Student: The target is the DUF6265 domain-containing protein from Chitinophagaceae, perhaps just one domain of it.
Target sequence: MRYSVLLLPLLVAACTEPPRKHFPQIEKLAWLEGRWQVISVPPSGTLPPDTTIESWTRENDSVLVATSWKYTGADSSFSERMRLEEHGGHLEFAATVPGQNEGKAVVFPGSDSGGITTFINDRHDFPQRIRYTPAGADAAVAEIAGHTDQGYQRFTFRMKRLR
Starting binder: DDEEDDALIVEVLQKMALLSLEEYIAFQQQAWLFKEALKAANPGLSDKQVMRRTLLFQKAYLDAVEAERERKKRGQ

The predicted pose of the binder on its target:
Amino acid sequence: MRYSVLLLPLLVAACTEPPRKHFPQIEKLAWLEGRWQVISVPPSGTLPPDTTIESWTRENDSVLVATSWKYTGADSSFSERMRLEEHGGHLEFAATVPGQNEGKAVVFPGSDSGGITTFINDRHDFPQRIRYTPAGADAAVAEIAGHTDQGYQRFTFRMKRLR
Amino acid sequence: DDEEDDALIVEVLQKMALLSLEEYIAFQQQAWLFKEALKAANPGLSDKQVMRRTLLFQKAYLDAVEAERERKKRGQ
Repeated sequence: MRYSVLLLPLLVAACTEPPRKHFPQIEKLAWLEGRWQVISVPPSGTLPPDTTIESWTRENDSVLVATSWKYTGADSSFSERMRLEEHGGHLEFAATVPGQNEGKAVVFPGSDSGGITTFINDRHDFPQRIRYTPAGADAAVAEIAGHTDQGYQRFTFRMKRLR
Repeated sequence: DDEEDDALIVEVLQKMALLSLEEYIAFQQQAWLFKEALKAANPGLSDKQVMRRTLLFQKAYLDAVEAERERKKRGQ
């Protein structure tokens, strides 16, 4: 009578990975990823609207970046660069506009209320508040607001996702 | 009554985001004209009063766009 009892070693360690870092605040804004047509109507309302293409991409797990290009007919010009970053569980929005702020980014810490993040910098002249509000999967509004020498101003920009 | 208008603001933003391009251009032009006429006729209004009245105008305008769309759907 022959028994061959092979005790195979249990493969225990091959199935586990270290826990990944998670950035839940940036994920609340991940819907921004993609290309957007952004429409601005001049304050006078007498000119053709300005159209920009705002392109959001993920740089890494905690960072979304965007470029904005203004289009006038066949011509285009760079408008600004934007960055959303989660650090220490908090969001920051940063905008860099050529020829403004000596080329330095203006930073707006995020403030979350009721599931909506508003980016606020009370030390900046204008804007002091920035907000992105989704309206379904393919539409949104960008909003800037704050005090000016003409009183409190609020501007909205219609956003439509490009396919 | 600053932050208490958030529901009105969100409603207006969500409705304006769904406009066609032609509708959006017309909407923004009319809202601008309303705000400037309001300020010119009422220089004593605070910024918040101007903002709230402009939001109410924007809501009424957007509701009228929706009503016209519904009439066209019924008539077609």
Everything said here about binding rests on computed structures and computed rankings, not on laboratory measurements. Take the starting binder as the baseline. What happens with A17V, L21F and Q29Y together? Position 17 is in the binder's helix 1, and 21 and 29 are in helix 2.

Tutor: The predicted effect is strongly negative, so the baseline stays as it is. Before the swaps, the binder's A17 lies against the target's A140, and its backbone hydrogen-bonds to K160. L21 rests on the target's I39, and Q29 on G45. With all three swaps in place, the model finds no reliable placement for the binder, so there are no new contacts to read. All three new side chains are bulkier, and crowding is a plausible inference, but the set can't say which swap does the harm.

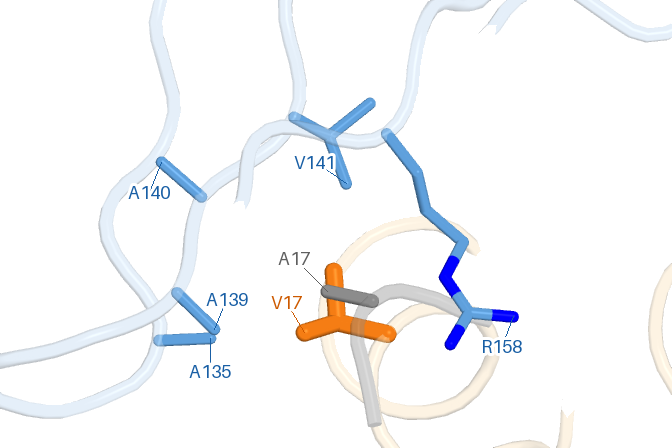
Close-up of A17V, with the old side chain in gray, the new one in orange and the target's A135, A139, A140, V141 and R158 in blue. Each close-up shows one of several predicted models, with close polar atoms joined by dashes; the text follows the consensus of the predictions, so the two can differ.

Student: Next, from the same baseline: L19N, in the loop between helices 1 and 2, with L21F and Y24S in helix 2.

Tutor: This design is far inferior by the score, and the baseline is unchanged. Y24 starts with a lot to lose: its ring lies against the target's I39, V41 and R158, and its side chain hydrogen-bonds to the backbone of T156 and R158. Serine keeps a hydroxyl but has no ring. L19 holds R158 through its own backbone, a contact that doesn't directly depend on its side chain. The model can't settle the binder on the target, and losing the aromatic ring may contribute, though three swaps arrive together.

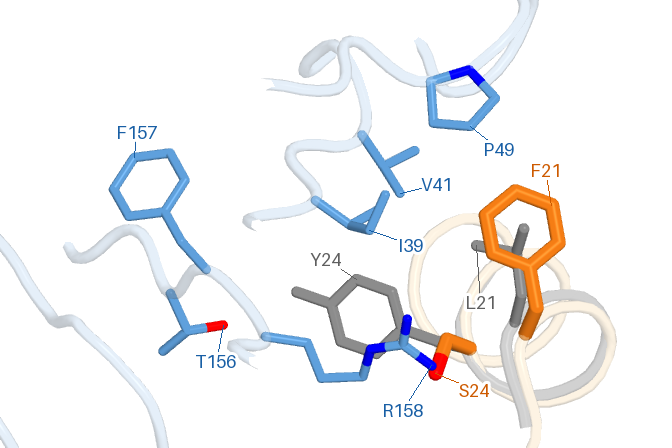
Close-up of Y24S and L21F, with the variant laid onto the earlier design's pose and the target's I39, V41, P49, T156, F157 and R158 drawn.

Student: Now a single swap near the start of helix 2: L21P.

Tutor: It is expected to reduce affinity by a large margin, and here the blame is clear, because nothing else changes. Leucine's greasy side chain sits on the target's I39. With proline, the predicted placement of the binder falls apart. Proline is poorly suited to most helix positions, so the likely harm is to the binder's own shape as much as to the contact with I39.

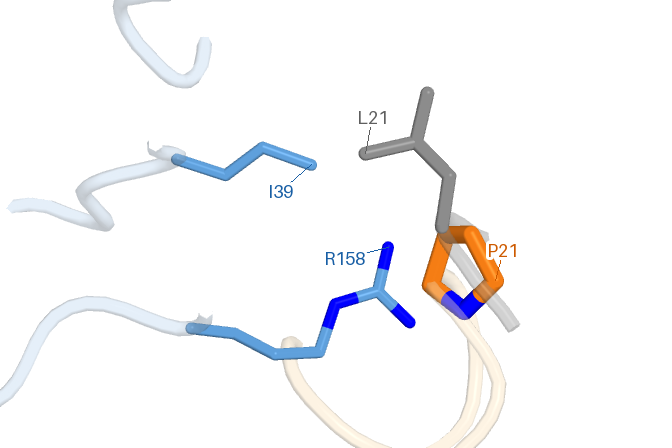
Close-up of L21P, with the target's I39 and R158 drawn.

Student: What about Y24L, K35R and K39S, all in helix 2?

Tutor: Much worse than the baseline, as predicted, so none of them is kept. Leucine at 24 is still greasy, but it has no hydroxyl to replace tyrosine's hydrogen bonds to the backbone of T156 and R158. K35 only grazes the target's Q153, and K39 has no lasting contact at all. Once again the model offers no dependable pose. The lost hydroxyl is a reasonable suspect, but this set doesn't isolate it.

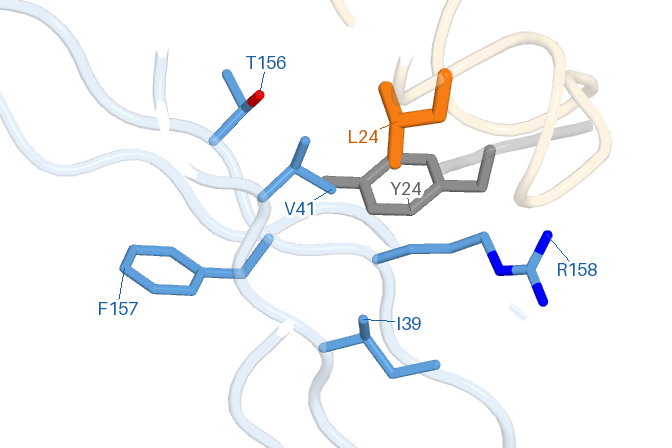
Close-up of Y24L, with the target's I39, V41, T156, F157 and R158 drawn.

Student: Then I9A in helix 1, with L21D and Y24K in helix 2?

Tutor: The predicted effect is negative, and large. I9 makes only slight contact with the target's E143 and R154, while L21 and Y24 carry the contacts described earlier. The swaps put an acid where leucine met the greasy I39, and a positive lysine beside the equally positive R158. Both look like poor matches, and the binder again has no trustworthy placement. How much each swap contributes stays unknown.

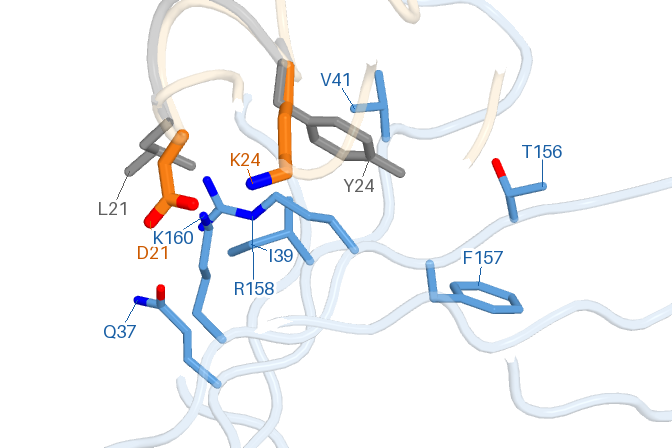
Close-up of Y24K and L21D, with the variant laid onto the earlier design's pose and the target's Q37, I39, V41, T156, F157, R158 and K160 drawn.

Student: Still from the starting binder, try I9N alone.

Tutor: This one is superior by the score, and it becomes the new baseline. The old isoleucine merely skims the target's E143 and R154. Asparagine forms a hydrogen bond to R154. Since both target residues are charged, a polar side chain probably suits this spot better than a greasy one.

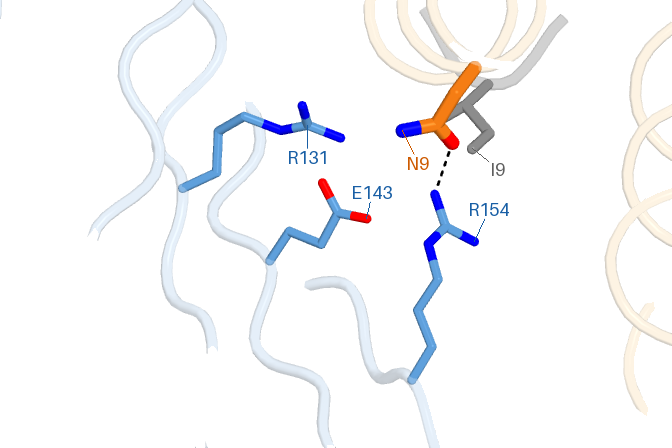
Close-up of I9N, with the target's R131, E143 and R154 drawn.

Student: With N9 in place, what does D6E do, one turn earlier in helix 1?

Tutor: It is expected to enhance affinity, so E6 joins N9 in the baseline. D6 comes near the target's S113 without really engaging it, whereas E6 forms a salt bridge with R131. The charge is the same, but glutamate's side chain is longer, and that extra reach is the likely reason. Elsewhere, the binder's L13 now also rests against E143, while L18 gives up its contact with A135.

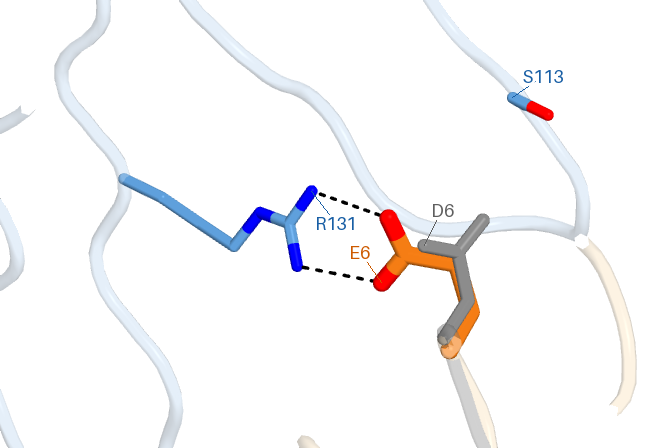
Close-up of D6E, with the target's S113 and R131 drawn.

Student: Next, A17E, by itself.

Tutor: Far inferior to the baseline by the score, even though it gains a salt bridge. A17 nestles against the target's A139 and A140. E17 keeps the backbone hydrogen bond to K160, pairs its charge with the same lysine, and lies against A135, V141 and R158. But the contacts with A139 and A140 go, as do L13's with E143 and Q14's with P134 and A135. A long charged side chain probably doesn't fit where a small one sat close to the target's alanines.

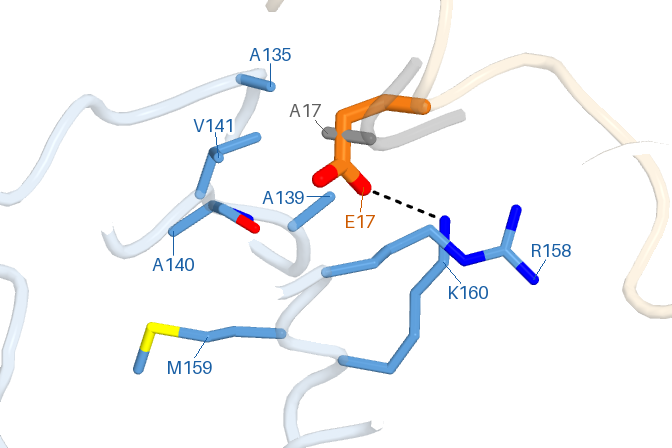
Close-up of A17E, with the target's A135, A139, A140, V141, R158, M159 and K160 drawn.

Student: And E36Q, in helix 2?

Tutor: No real change is predicted, and the baseline keeps E36. Neither the glutamate nor the glutamine has a lasting contact with the target, so removing the charge here would be expected to matter little. The one listed difference is elsewhere: Q29 loses its hydrogen bond to the backbone of G45.

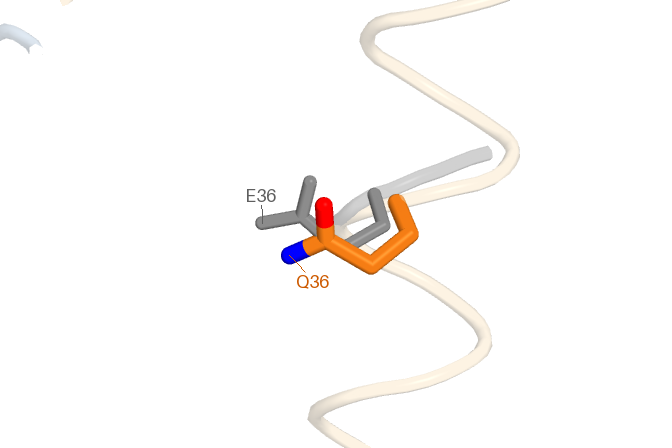
Close-up of E36Q, where no target residue is close enough to be drawn.

Student: So try Q29 itself: Q29E.

Tutor: By the score it's level with the baseline, so it isn't carried forward. Q29 lies on the target's G45 and hydrogen-bonds to its backbone; E29 hardly meets G45, and L13 also loses E143. That those losses cost so little suggests the G45 contact adds little to the predicted binding.

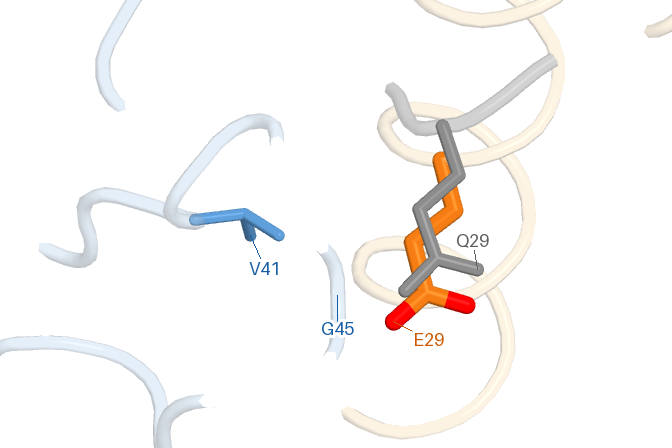
Close-up of Q29E, with the target's V41 and G45 drawn.

Student: Now N9Y and L13Q in helix 1, with Q29R in helix 2.

Tutor: The predicted effect is heavily negative. Y9 lies across the target's R131, E143 and R154 but keeps a hydrogen bond only to E143, where N9 had one to R154 too. Q13 still touches T133 and V141, though not E143, and R29 bonds to the backbone of S44 instead of G45. Putting a polar glutamine where leucine met V141 may hurt, but so many contacts survive that they don't explain the size of the drop, and the swaps can't be separated.

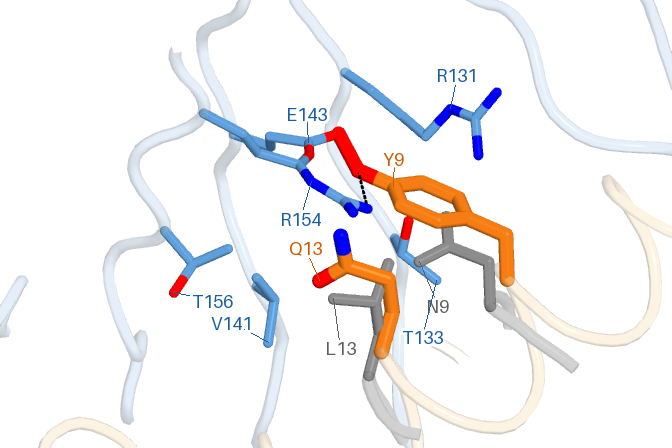
Close-up of L13Q and N9Y, with the target's R131, T133, V141, E143, R154 and T156 drawn.

Student: What if L18, near the end of helix 1, becomes tyrosine: L18Y?

Tutor: Neither a gain nor a loss to speak of, so leucine stays. L18 only brushes the target's A135, A139 and K160. Y18 lies against both alanines and hydrogen-bonds to the backbone of A135. Meanwhile L13 loses E143, A17 loses A140 and Q29 loses G45, while Q28 gains a bond to the backbone of T156. The gains and losses may simply offset each other.

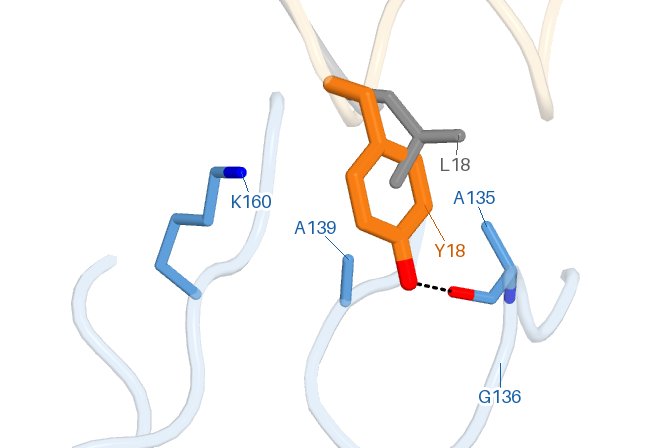
Close-up of L18Y, with the target's A135, G136, A139 and K160 drawn.

Student: Take L18W instead, along with Q14Y in helix 1 and D47R in helix 3.

Tutor: The predicted affinity is about that of the baseline. W18, like Y18, bonds to the backbone of A135 and rests on A139. Y14 keeps its contact with A135 but loses the hydrogen bond that Q14 makes to the backbone of P134. R47 still lies on Y152 and adds a hydrogen bond to H147. N9 loses its bond to E143, and A17 its contact with A140. The three together are tolerated, but one could be masking another.

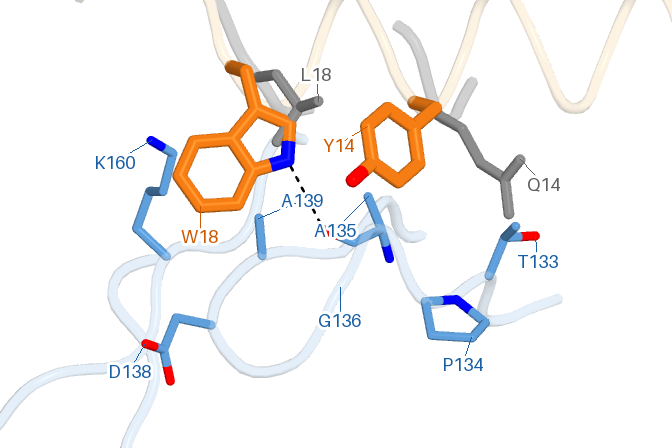
Close-up of Q14Y and L18W, with the target's T133, P134, A135, G136, D138, A139 and K160 drawn.

Student: And L18F, on its own?

Tutor: This is inferior by the score, though not drastically. F18 does lie against the target's A135, but unlike Y18 and W18 it has no polar group to bond with that residue's backbone. That may be why it fares worse than tyrosine here. L13's lost contact with E143 can't be the difference, since L18Y loses it too.

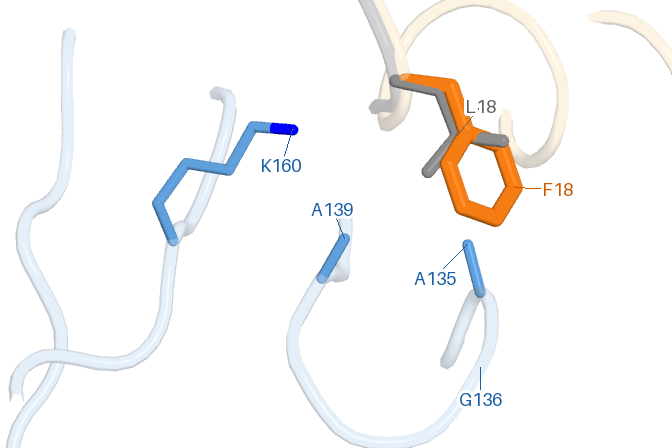
Close-up of L18F, with the target's A135, G136, A139 and K160 drawn.

Student: Back to position 24, with a single swap: Y24E.

Tutor: It is expected to reduce affinity sharply. E24 forms a salt bridge with the target's R158 and still touches V41. What it gives up is the contact with I39 and the hydrogen bonds to the backbone of T156 and R158. L13 also loses E143, and A17 its backbone bond to K160. The new charge pair apparently doesn't make up for tyrosine's mix of ring and hydroxyl.

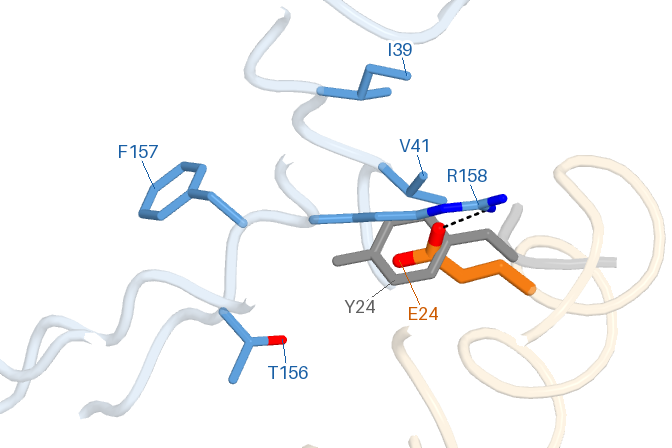
Close-up of Y24E, with the target's I39, V41, T156, F157 and R158 drawn.

Student: Then three neighbours in helix 1: Q14M, M16L and A17I.

Tutor: Much worse by the score, with no pose the model can stand behind. In the baseline, Q14 bonds to the backbone of P134 and lies on A135, M16 rests on V141, and A17 sits against A139 and A140. Isoleucine is far bulkier than alanine, so crowding at 17 is a fair guess, but methionine's loss of polarity at 14 could matter too.

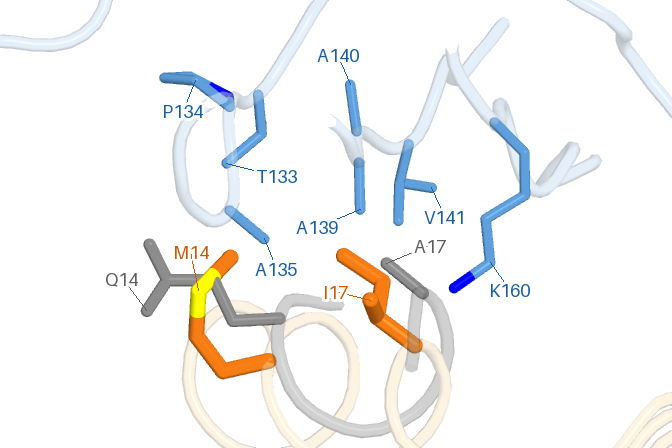
Close-up of A17I and Q14M, with the target's T133, P134, A135, A139, A140, V141 and K160 drawn.

Student: Now L13M in helix 1, with L21F and K35M in helix 2.

Tutor: The predicted effect is positive, and all three enter the baseline. M13 keeps T133 and V141 and trades E143 for T156. M35 lies on the target's Y152, where K35 only grazed Q153; a greasy side chain plausibly suits that aromatic ring. F21 has just light contact with I39, P49 and R158. Y24 now bonds to the backbone of I39 instead of T156, and Q28 picks up the T156 backbone. A17's contact with A140 and Q29's bond to G45 are lost. The credit belongs to the set, not to any one swap.

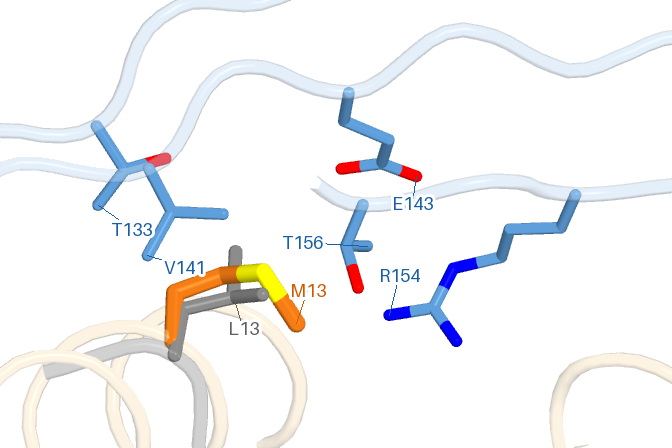
Close-up of L13M, with the target's T133, V141, E143, R154 and T156 drawn.

Student: Does Y24E behave differently on this new baseline?

Tutor: It is still inferior by the score, though the drop is less severe, and tyrosine stays. E24 again pairs with the target's R158 and touches V41, and again loses I39 along with tyrosine's hydrogen bonds, here to the backbone of I39 and R158. I25 also loses P49, while K39 gains a bond to the backbone of Q150. The earlier inference holds: charge alone doesn't replace a ring plus a hydroxyl.

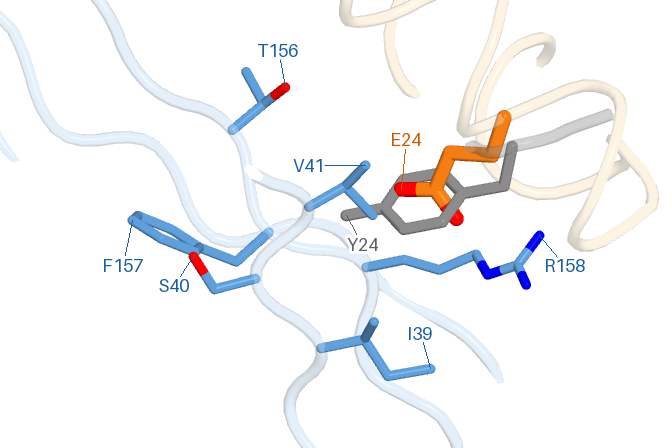
Close-up of Y24E, with the target's I39, S40, V41, T156, F157 and R158 drawn.

Student: So which design ends up best?

Tutor: The one carrying D6E, I9N, L13M, L21F and K35M, which is predicted to be far superior to the starting binder.
Best design: DDEEDEALNVEVMQKMALLSFEEYIAFQQQAWLFMEALKAANPGLSDKQVMRRTLLFQKAYLDAVEAERERKKRGQ

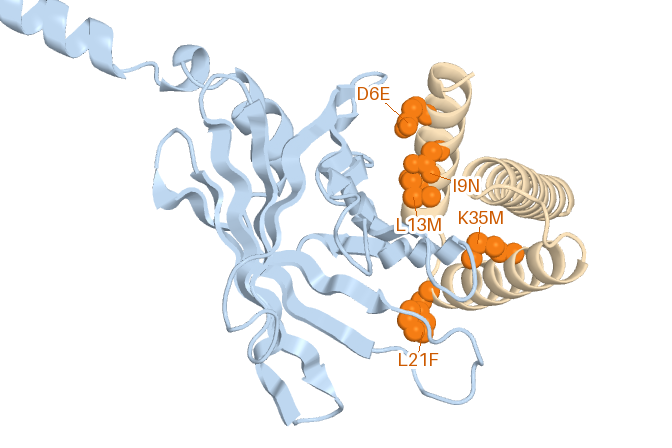
The whole final complex, with the target in pale blue, the binder in pale orange and the side chains that differ from the start as orange spheres.

Student: What does this target want from a binder, then?

Tutor: The predictions favor a tyrosine at 24, whose ring meets I39, V41 and R158 while its hydroxyl reaches the target's backbone. Glutamate alone fails there twice, and serine, leucine and lysine all sit in losing sets. At 17 they favor a small residue: glutamate alone is costly, and valine and isoleucine appear only in sets that fail.

Along helix 1, they favor side chains that answer the target's charges: an acid at 6 long enough to reach R131, and asparagine at 9 for E143 and R154. Position 13 seems to want a greasy side chain against T133 and V141, and methionine at 35 may help by meeting Y152, though neither was tested alone. Position 21 should avoid proline. Phenylalanine there appears in both losing and winning sets, so its own effect is unclear.

Positions 29 and 36 look forgiving, at least to Q29E and E36Q. At 18, leucine or tyrosine serves better than phenylalanine. Above all, don't count a new salt bridge as a gain until you see what it displaces: at 17 and 24, the predictions say the price is too high.